Interviewer: The target is bacterial NGG1p interacting factor NIF3: MYVLVTFVPPDRTEQVLAALFAAGAGRYGTYDHCAFVSSGEGRFRPLSGADPYIGMVGKDERVREDRIELLVSVDVVDQVLKALRESHPYEEPAIYLFPLDGRVFKS

The starting binder is a nanobody: QLQLVESGGGLVQAGGSMRLSCAASGSGYVYADGWHRQAPGKQRELVAAIKGDSTNYDDSVKGRFTISRDNTKNTVYLQMNSLKVEDTAVYYCARVIYSHLYGKTYWGQGTQVTVSS

The predicted pose of the binder on its target:
């Protein structure tokens, strides 16, 4: 069992969730469509080696994002990752996949 | 892969008008679009930027230039009015694509704008 985490613009959260659920993510026991979504902001500051277009080298940037977190079983993880990459609005999305210790589950 | 192609440059007399176009192809989450210019012997400088619904202009072009975006054509425009000889430069469009915690800037090849007196 894995926890999958990714970050999306808030107006694309439902689109990405739908793709993840259709691929089999977010299933636990007799429930599906299981996810946790939190709102936050991505923060970064371009340094002097950055492309001069930004015109904001040395300025903090803030971008609103949603953090999607859900369970993914081993049996479907490859198809879930494929669906995520195909549906994700970012060119290079951040995708975190954390294995869970089996002691947190009760049979 | 994102590509940007400028068009609309050329020769124009002082006081005239010109519209530059920047056609984008490719994918990504657009954070910002902008126009820069580089006159001979000078550094490239920001002329106008559009980020969401907000626009920003260099003081030397305020009231004369207007940046706009047509999302259905994936095209960014720079309308330049009341042109001055000092506006002579190569104009570059740029697009910033956001990918969680950073932006990547893509540049067009540039289009020459020459303003004659």
């Amino acid at each position: 069992m894995y926890v999958l985490v990714t970050f999306v613009p808030p107006d694309r959260t439902e689109q990405v969730l739908a793709a993840l659920f259709a691929a089999g993510a977010g299933r636990y026991g007799t429930y599906d469509h299981c996810a946790f979504v939190s709102s936050g902001e991505g923060r970064f500051r371009p340094l002097s080696g950055a492309d001069p277009y930004i015109g904001m080298v040395g300025k903090d940037e803030r971008v609103r994002e949603d953090r999607i977190e859900l369970l993914v079983s081993v049996d479907v993880v490859d198809q879930v990752l494929k669906a995520l990459r195909e549906s994700h609005p970012y060119e290079e999305p951040a995708i975190y996949l954390f294995p869970l210790d089996g002691r947190v589950f009760k049979s | 892969q994102l590509q940007l192609v400028e068009s609309g440059g050329g020769l124009v007399q002082a006081g005239g008008s010109m519209r530059l176009s920047c056609a984008a192809s490719g994918s990504g989450y657009v954070y910002a679009d902008g126009w820069h210019r580089q006159a001979p012997g000078k550094q490239r400088e920001l002329v106008a930027a559009i980020k969401g619904d907000s626009t920003n202009y260099d003081d030397s072009v305020k009231g004369r230039f207007t940046i706009s975006r047509d999302n259905t054509k994936n095209t960014v425009y720079l309308q330049m009015n009341s042109l001055k000889v000092e506006d002579t430069a190569v104009y570059y469009c740029a697009r910033v694509i956001y990918s969680h915690l950073y932006g990547k800037t893509y540049w067009g090849q540039g289009t020459q704008v020459t303003v004659s007196s």

Where does it sit?

Designer: On a patch of target strands and loops that mixes hydrophobic side chains, including F7, F44, Y53, M56, V63 and Y90, with the acidic E61, E65, E91 and E92. Numbering runs sequentially along each chain, without an antibody scheme. Every structure and shift in binding here is a computed prediction, not a measurement.

Interviewer: What do V30A, K51S, V96L and S99T do to the nanobody?

Designer: Predicted binding is weaker. Binder K51 gives up its salt bridge to target E61, and T99 lacks the serine's hydrogen bond to the target E92 backbone. Binder L96 keeps target Y53 but loses I54. The lost polar bonds may outweigh new ones elsewhere. The start remains the parent, the best design so far, on which changes are made.

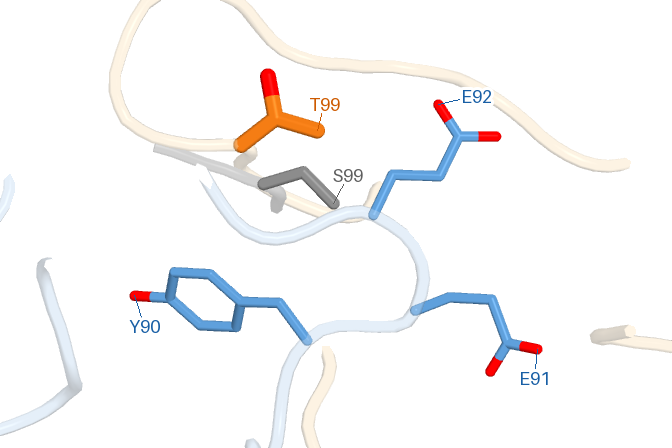
S99T beside target Y90, E91 and E92, with the old side chain gray, the new one orange and target residues blue. Here and below, any dashes link polar atoms that lie close in one sampled model; the text goes by what most predictions agree on, which may be fewer bonds.

Interviewer: And G34Y with Y106V?

Designer: Predicted binding is essentially unchanged, so the parent stays. The binder's new Y34 rests against target Y53. Its V106 cannot keep the tyrosine's hydrogen bond to target E91, although binder K104 now pairs with that glutamate. Gains and losses plausibly cancel.

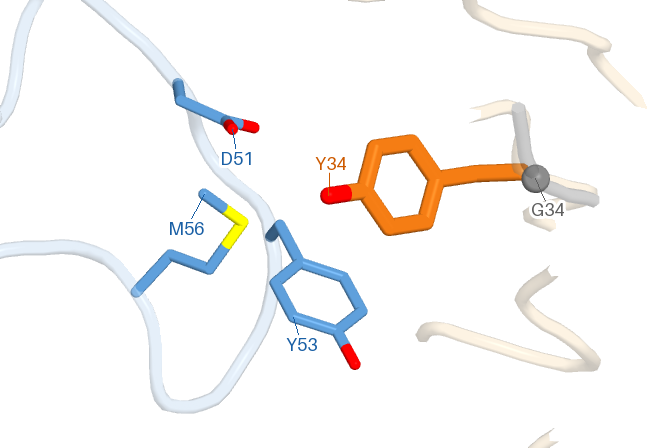
G34Y with target D51, Y53 and M56.

Interviewer: What about G28T and K51A?

Designer: Much weaker predicted binding, with no reliable placement of the nanobody. In the parent, G28 only grazes target P89, while K51 pairs with target E61. Both replacements of this lysine accompany a setback, suggesting its charge matters.

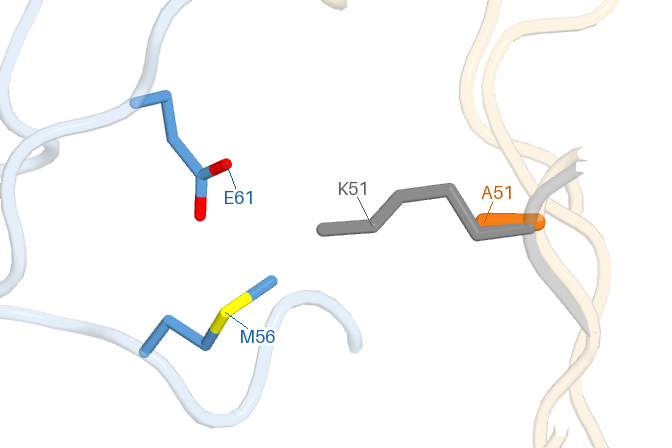
K51A laid onto the parent's pose, with target M56 and E61.

Interviewer: How do Y31R, G34I and L101S fare?

Designer: They weaken predicted binding. The binder loses Y31, which hydrogen-bonds to target E61 and lies against V63, and L101, which covers target G42. Arginine might seem suited to a nearby glutamate, but the pose is too uncertain to say what it does.

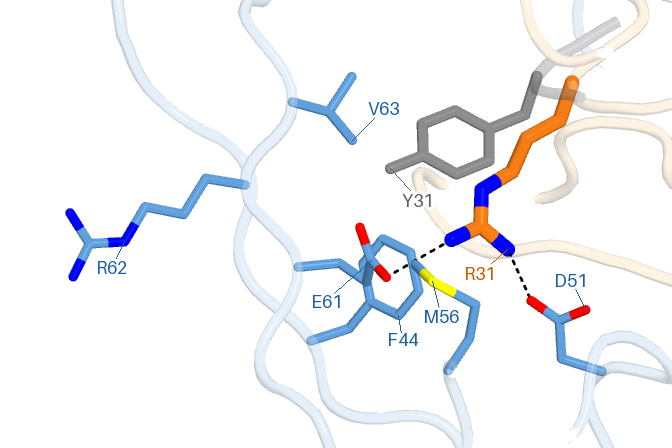
Y31R with target F44, M56, E61 and V63.

Interviewer: Take Y29R, L101V, G103P and T105Y.

Designer: Predicted binding is far weaker, again without a trustworthy pose. Binder Y29 lays its ring against target P9 and Y90 in the parent, and arginine may replace that poorly. Proline could also distort CDR3, the binder's third recognition loop, but neither cause is isolated.

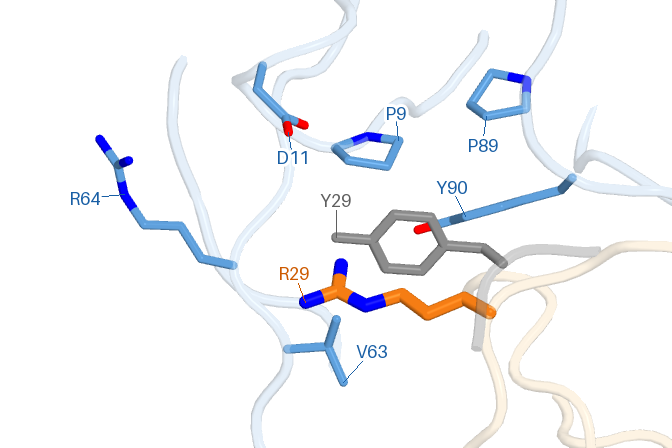
Y29R with target P9, D11, P89 and Y90.

Interviewer: What happens with G103L and T105S?

Designer: Predicted binding is stronger, and this design becomes the parent. Where glycine makes no lasting contact, binder L103 reaches target F44 and M56, both good hydrophobic partners for leucine. Binder residue 105 only brushes target D51 and Y53 either way, so the new packing is the likelier explanation, though the changes come together.

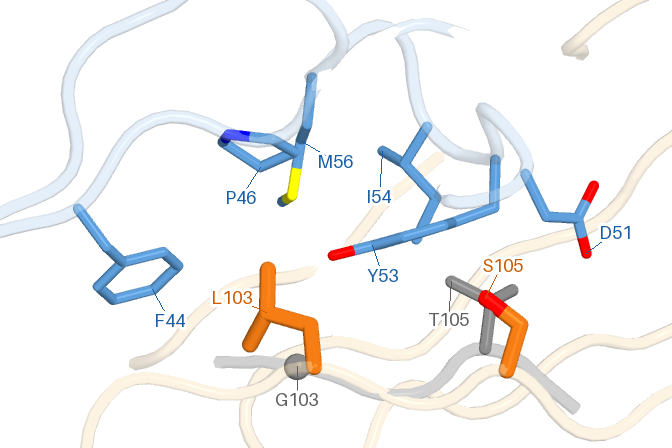
G103L and T105S with target F44, D51, Y53 and M56.

Interviewer: On that parent, what about G28S, H100R and L101Y?

Designer: The design has much weaker predicted binding. Binder H100 sits among target F7, E65, Y90 and A94 and hydrogen-bonds to E65. Arginine keeps only F7 and A94, so positive charge seems no substitute for fit. Binder Y101 also leaves target G42 for A94.

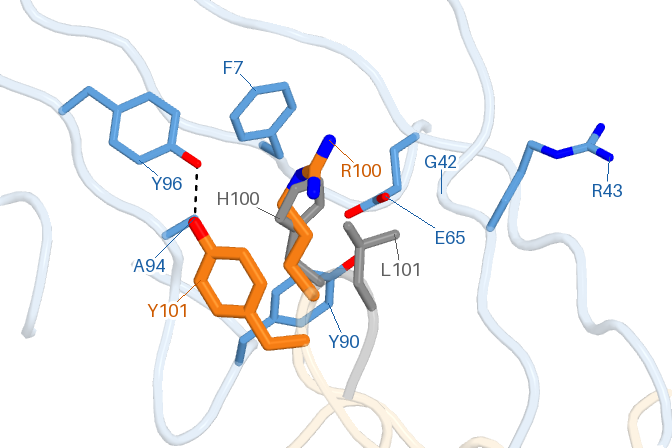
H100R and L101Y with target F7, G42, E65, Y90 and A94.

Interviewer: And Y29L, A32V and S105Y?

Designer: Predicted binding weakens. Binder Y29 lies against target P9, P89 and Y90 and shares a backbone hydrogen bond with P89, whereas leucine merely skims target V63 and Y90. Binder Y105 gains contact with target D51, apparently too little to compensate.

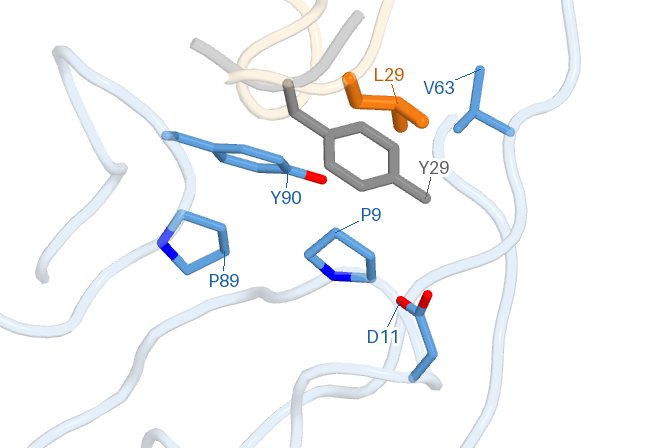
Y29L with target P9, V63, P89 and Y90.

Interviewer: What comes of A32G with L101F?

Designer: Weaker predicted binding, which the contacts do little to explain. Binder F101 meets target G42 just as leucine does, and G32 loses only glancing contact with target I54 and M56.

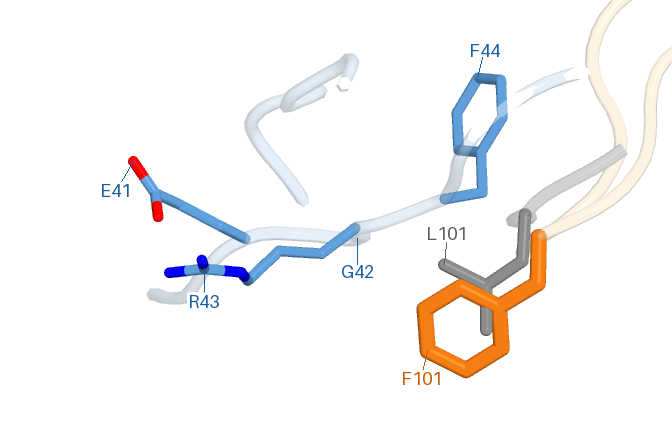
L101F with target G42, R43 and F44.

Interviewer: Suppose A32G and L101F come with Y31L and L103F.

Designer: Then predicted binding is far weaker than the parent's. Binder L31 trades target M56 for F44 and has no hydroxyl to bond with target E61. Binder F103 keeps target F44 but also loses M56. The steeper drop suggests the added pair carries its own cost.

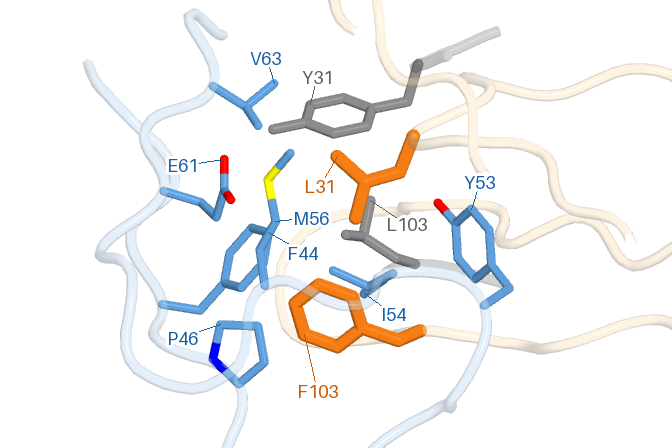
Y31L and L103F with target F44, M56 and E61.

Interviewer: How about Y31P, G34E and Y98M?

Designer: Predicted binding weakens sharply, and the nanobody shifts position. Binder P31 lets go of target M56 and E61, while M98 loses target F44 and the hydrogen bond to E65. Binder E34 hardly reaches target Y53. Removing both tyrosines may leave the pose poorly anchored.

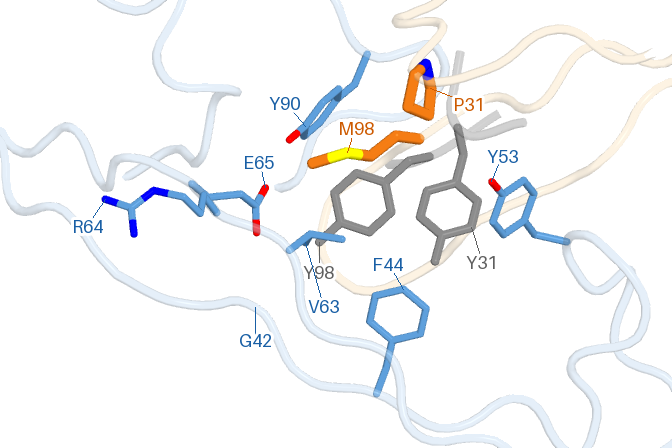
Y98M and Y31P with target F44, V63, E65 and Y90.

Interviewer: What do Y98E, S99M and K104R give?

Designer: Stronger predicted binding, and all three carry forward. Binder R104 forms salt bridges with target E91 and E92, which lysine only grazes; arginine's broad charged group suits neighboring carboxylates. Binder M99 lies against those same residues, replacing serine's bonds to their backbone. Binder E98 hydrogen-bonds to target Y90, but loses F44 and puts negative charge near target E65. It may be tolerated more than helpful.

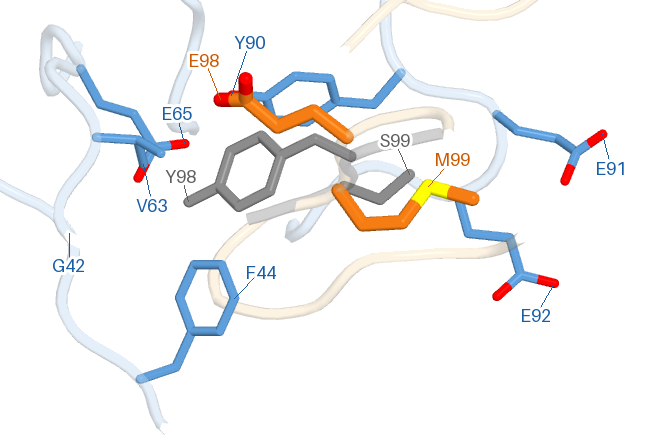
Y98E and S99M with target E65, Y90, E91 and E92.

Interviewer: From there, what about Y31N and S105A?

Designer: Predicted binding is weaker. Binder N31 holds neither target M56 nor E61, probably because asparagine, although able to hydrogen-bond, lacks tyrosine's reach. Binder A105 settles closer against target Y53, which seems insufficient in return.

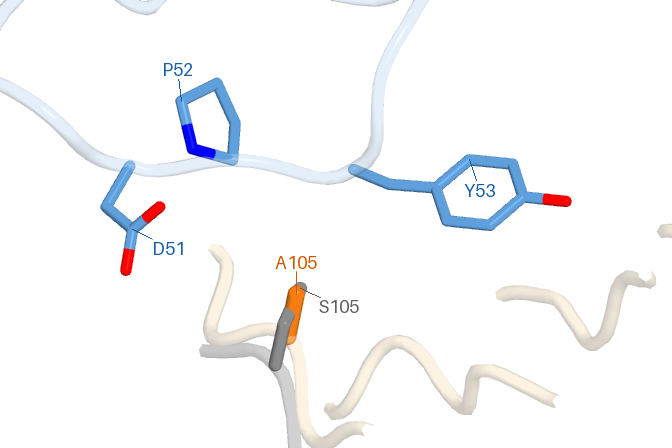
S105A with target D51, P52 and Y53.

Interviewer: And S27N, V96L, I97T and Y102W?

Designer: These strengthen predicted binding and make the new parent. Binder T97 keeps isoleucine's contact with target E91 and adds a hydrogen bond, a natural role for its hydroxyl. The longer binder L96 reaches target M56 as well as Y53. Binder W102 swaps a hydrogen bond to target E92 for packing, and N27 stays peripheral. V96L also appears in an earlier losing design, so any benefit may depend on context.

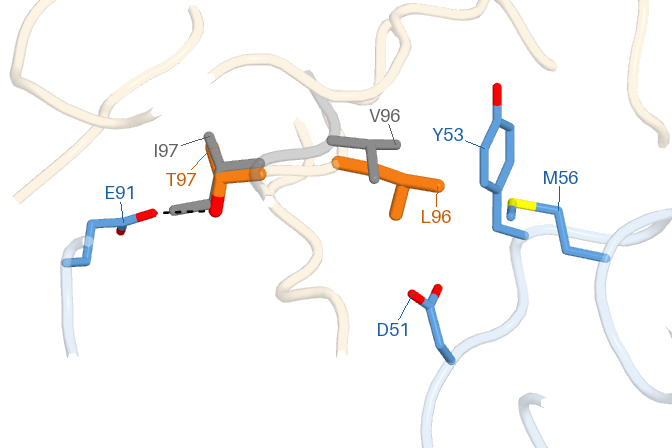
V96L and I97T with target Y53, M56 and E91.

Interviewer: How do A32F, E98L, H100V and L101M compare?

Designer: Predicted binding is much weaker. Binder L98 removes the like-charge pairing with target E65 and regains F44, but loses the hydrogen bond to target Y90. Binder V100 cannot bond to target E65, and M101 slips off target G42. The lost polar contacts may cost more than the extra hydrophobic packing returns.

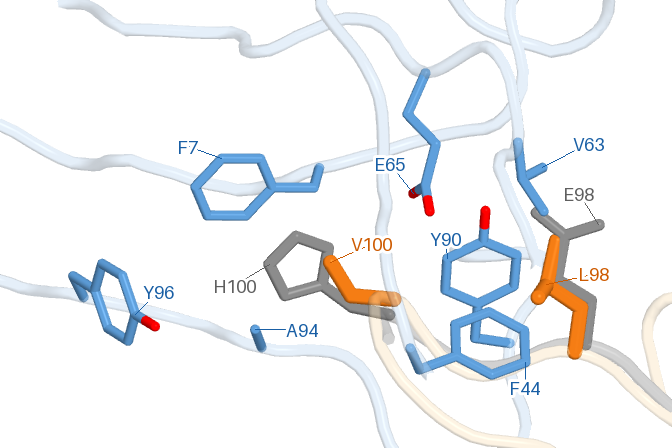
H100V and E98L with target F7, F44, E65 and Y90.

Interviewer: Consider N27R, T97N, M99N and H100Y.

Designer: That gives far weaker predicted binding. Binder Y100 fits against target F7, Y90 and A94 and touches E65, but without histidine's hydrogen bond. Binder N99 exchanges packing for bonds to the target backbone, R27 adds others, and N97 still bonds to target E91. Where hydrogen bonds form seems to matter more than simply adding them.

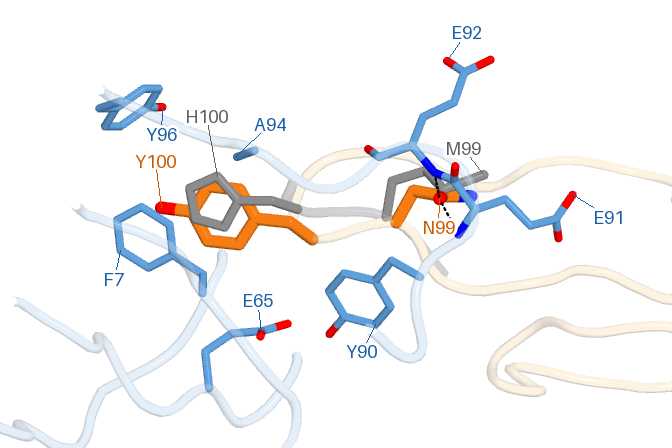
H100Y and M99N with target F7, E65, Y90, E91 and E92.

Interviewer: What about Y31L, E98Y, M99S and L101F?

Designer: Predicted binding comes out much weaker. Binder Y98 and S99 recover their earlier contacts, including hydrogen bonds to target E65 and the backbone of E91 and E92. However, binder L31 loses the bond to target E61, and F101 only skims target G42. Both of those changes recur from losing designs, making them the likelier culprits.

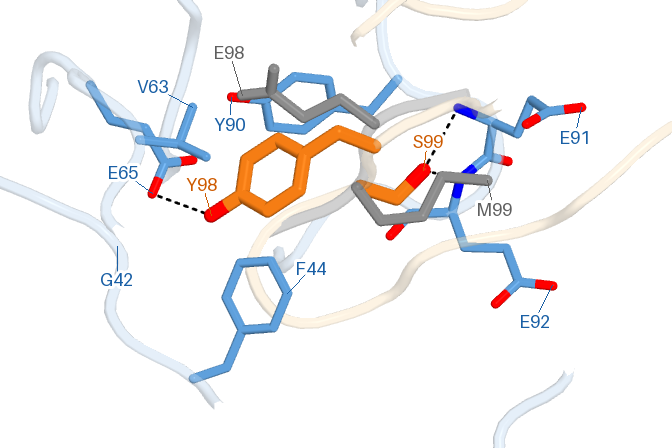
E98Y and M99S with target F44, E65, Y90, E91 and E92.

Interviewer: Which design is best overall?

Designer: The parent carrying S27N, V96L, I97T, Y98E, S99M, Y102W, G103L, K104R and T105S. Its predicted binding is far stronger than the start's, and its interface is modelled with confidence. Its sequence is: QLQLVESGGGLVQAGGSMRLSCAASGNGYVYADGWHRQAPGKQRELVAAIKGDSTNYDDSVKGRFTISRDNTKNTVYLQMNSLKVEDTAVYYCARLTEMHLWLRSYWGQGTQVTVSS

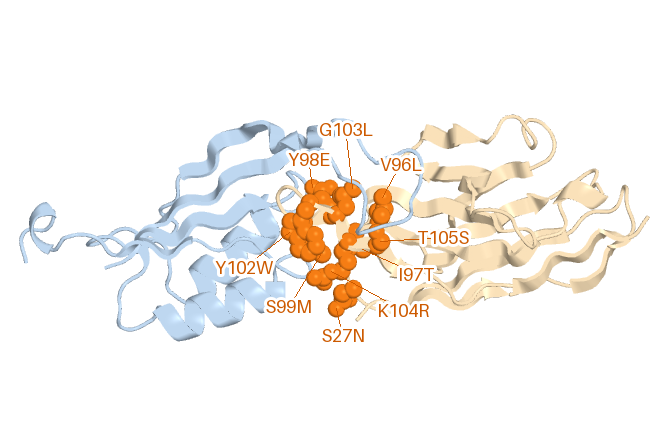
The whole complex, with the target pale blue, the binder pale orange and side chains that differ from the start as orange spheres.

Interviewer: So what does this target want from a binder?

Designer: The predictions favor rings that both pack and hydrogen-bond: binder Y29 against target P9, D11 and Y90, binder Y31 between target M56 and E61, and binder H100 beside target F7 and E65. They favor leucines at binder 96 and 103 for target Y53, M56 and F44, and at binder 101 over target G42. Around target E91 and E92, they favor positive charge and hydroxyl donors, supplied by binder R104, T97 and Y106, with M99 and W102 packing alongside.

They disfavor replacing binder Y29, Y31, H100 or L101, and an acidic neighbor alone is no reason to choose arginine. Designs changing binder A32 or K51 also lose, although neither is a main contact in the best design. Because every design combines changes, these preferences are inferences, firmest where different substitutions at one position point the same way.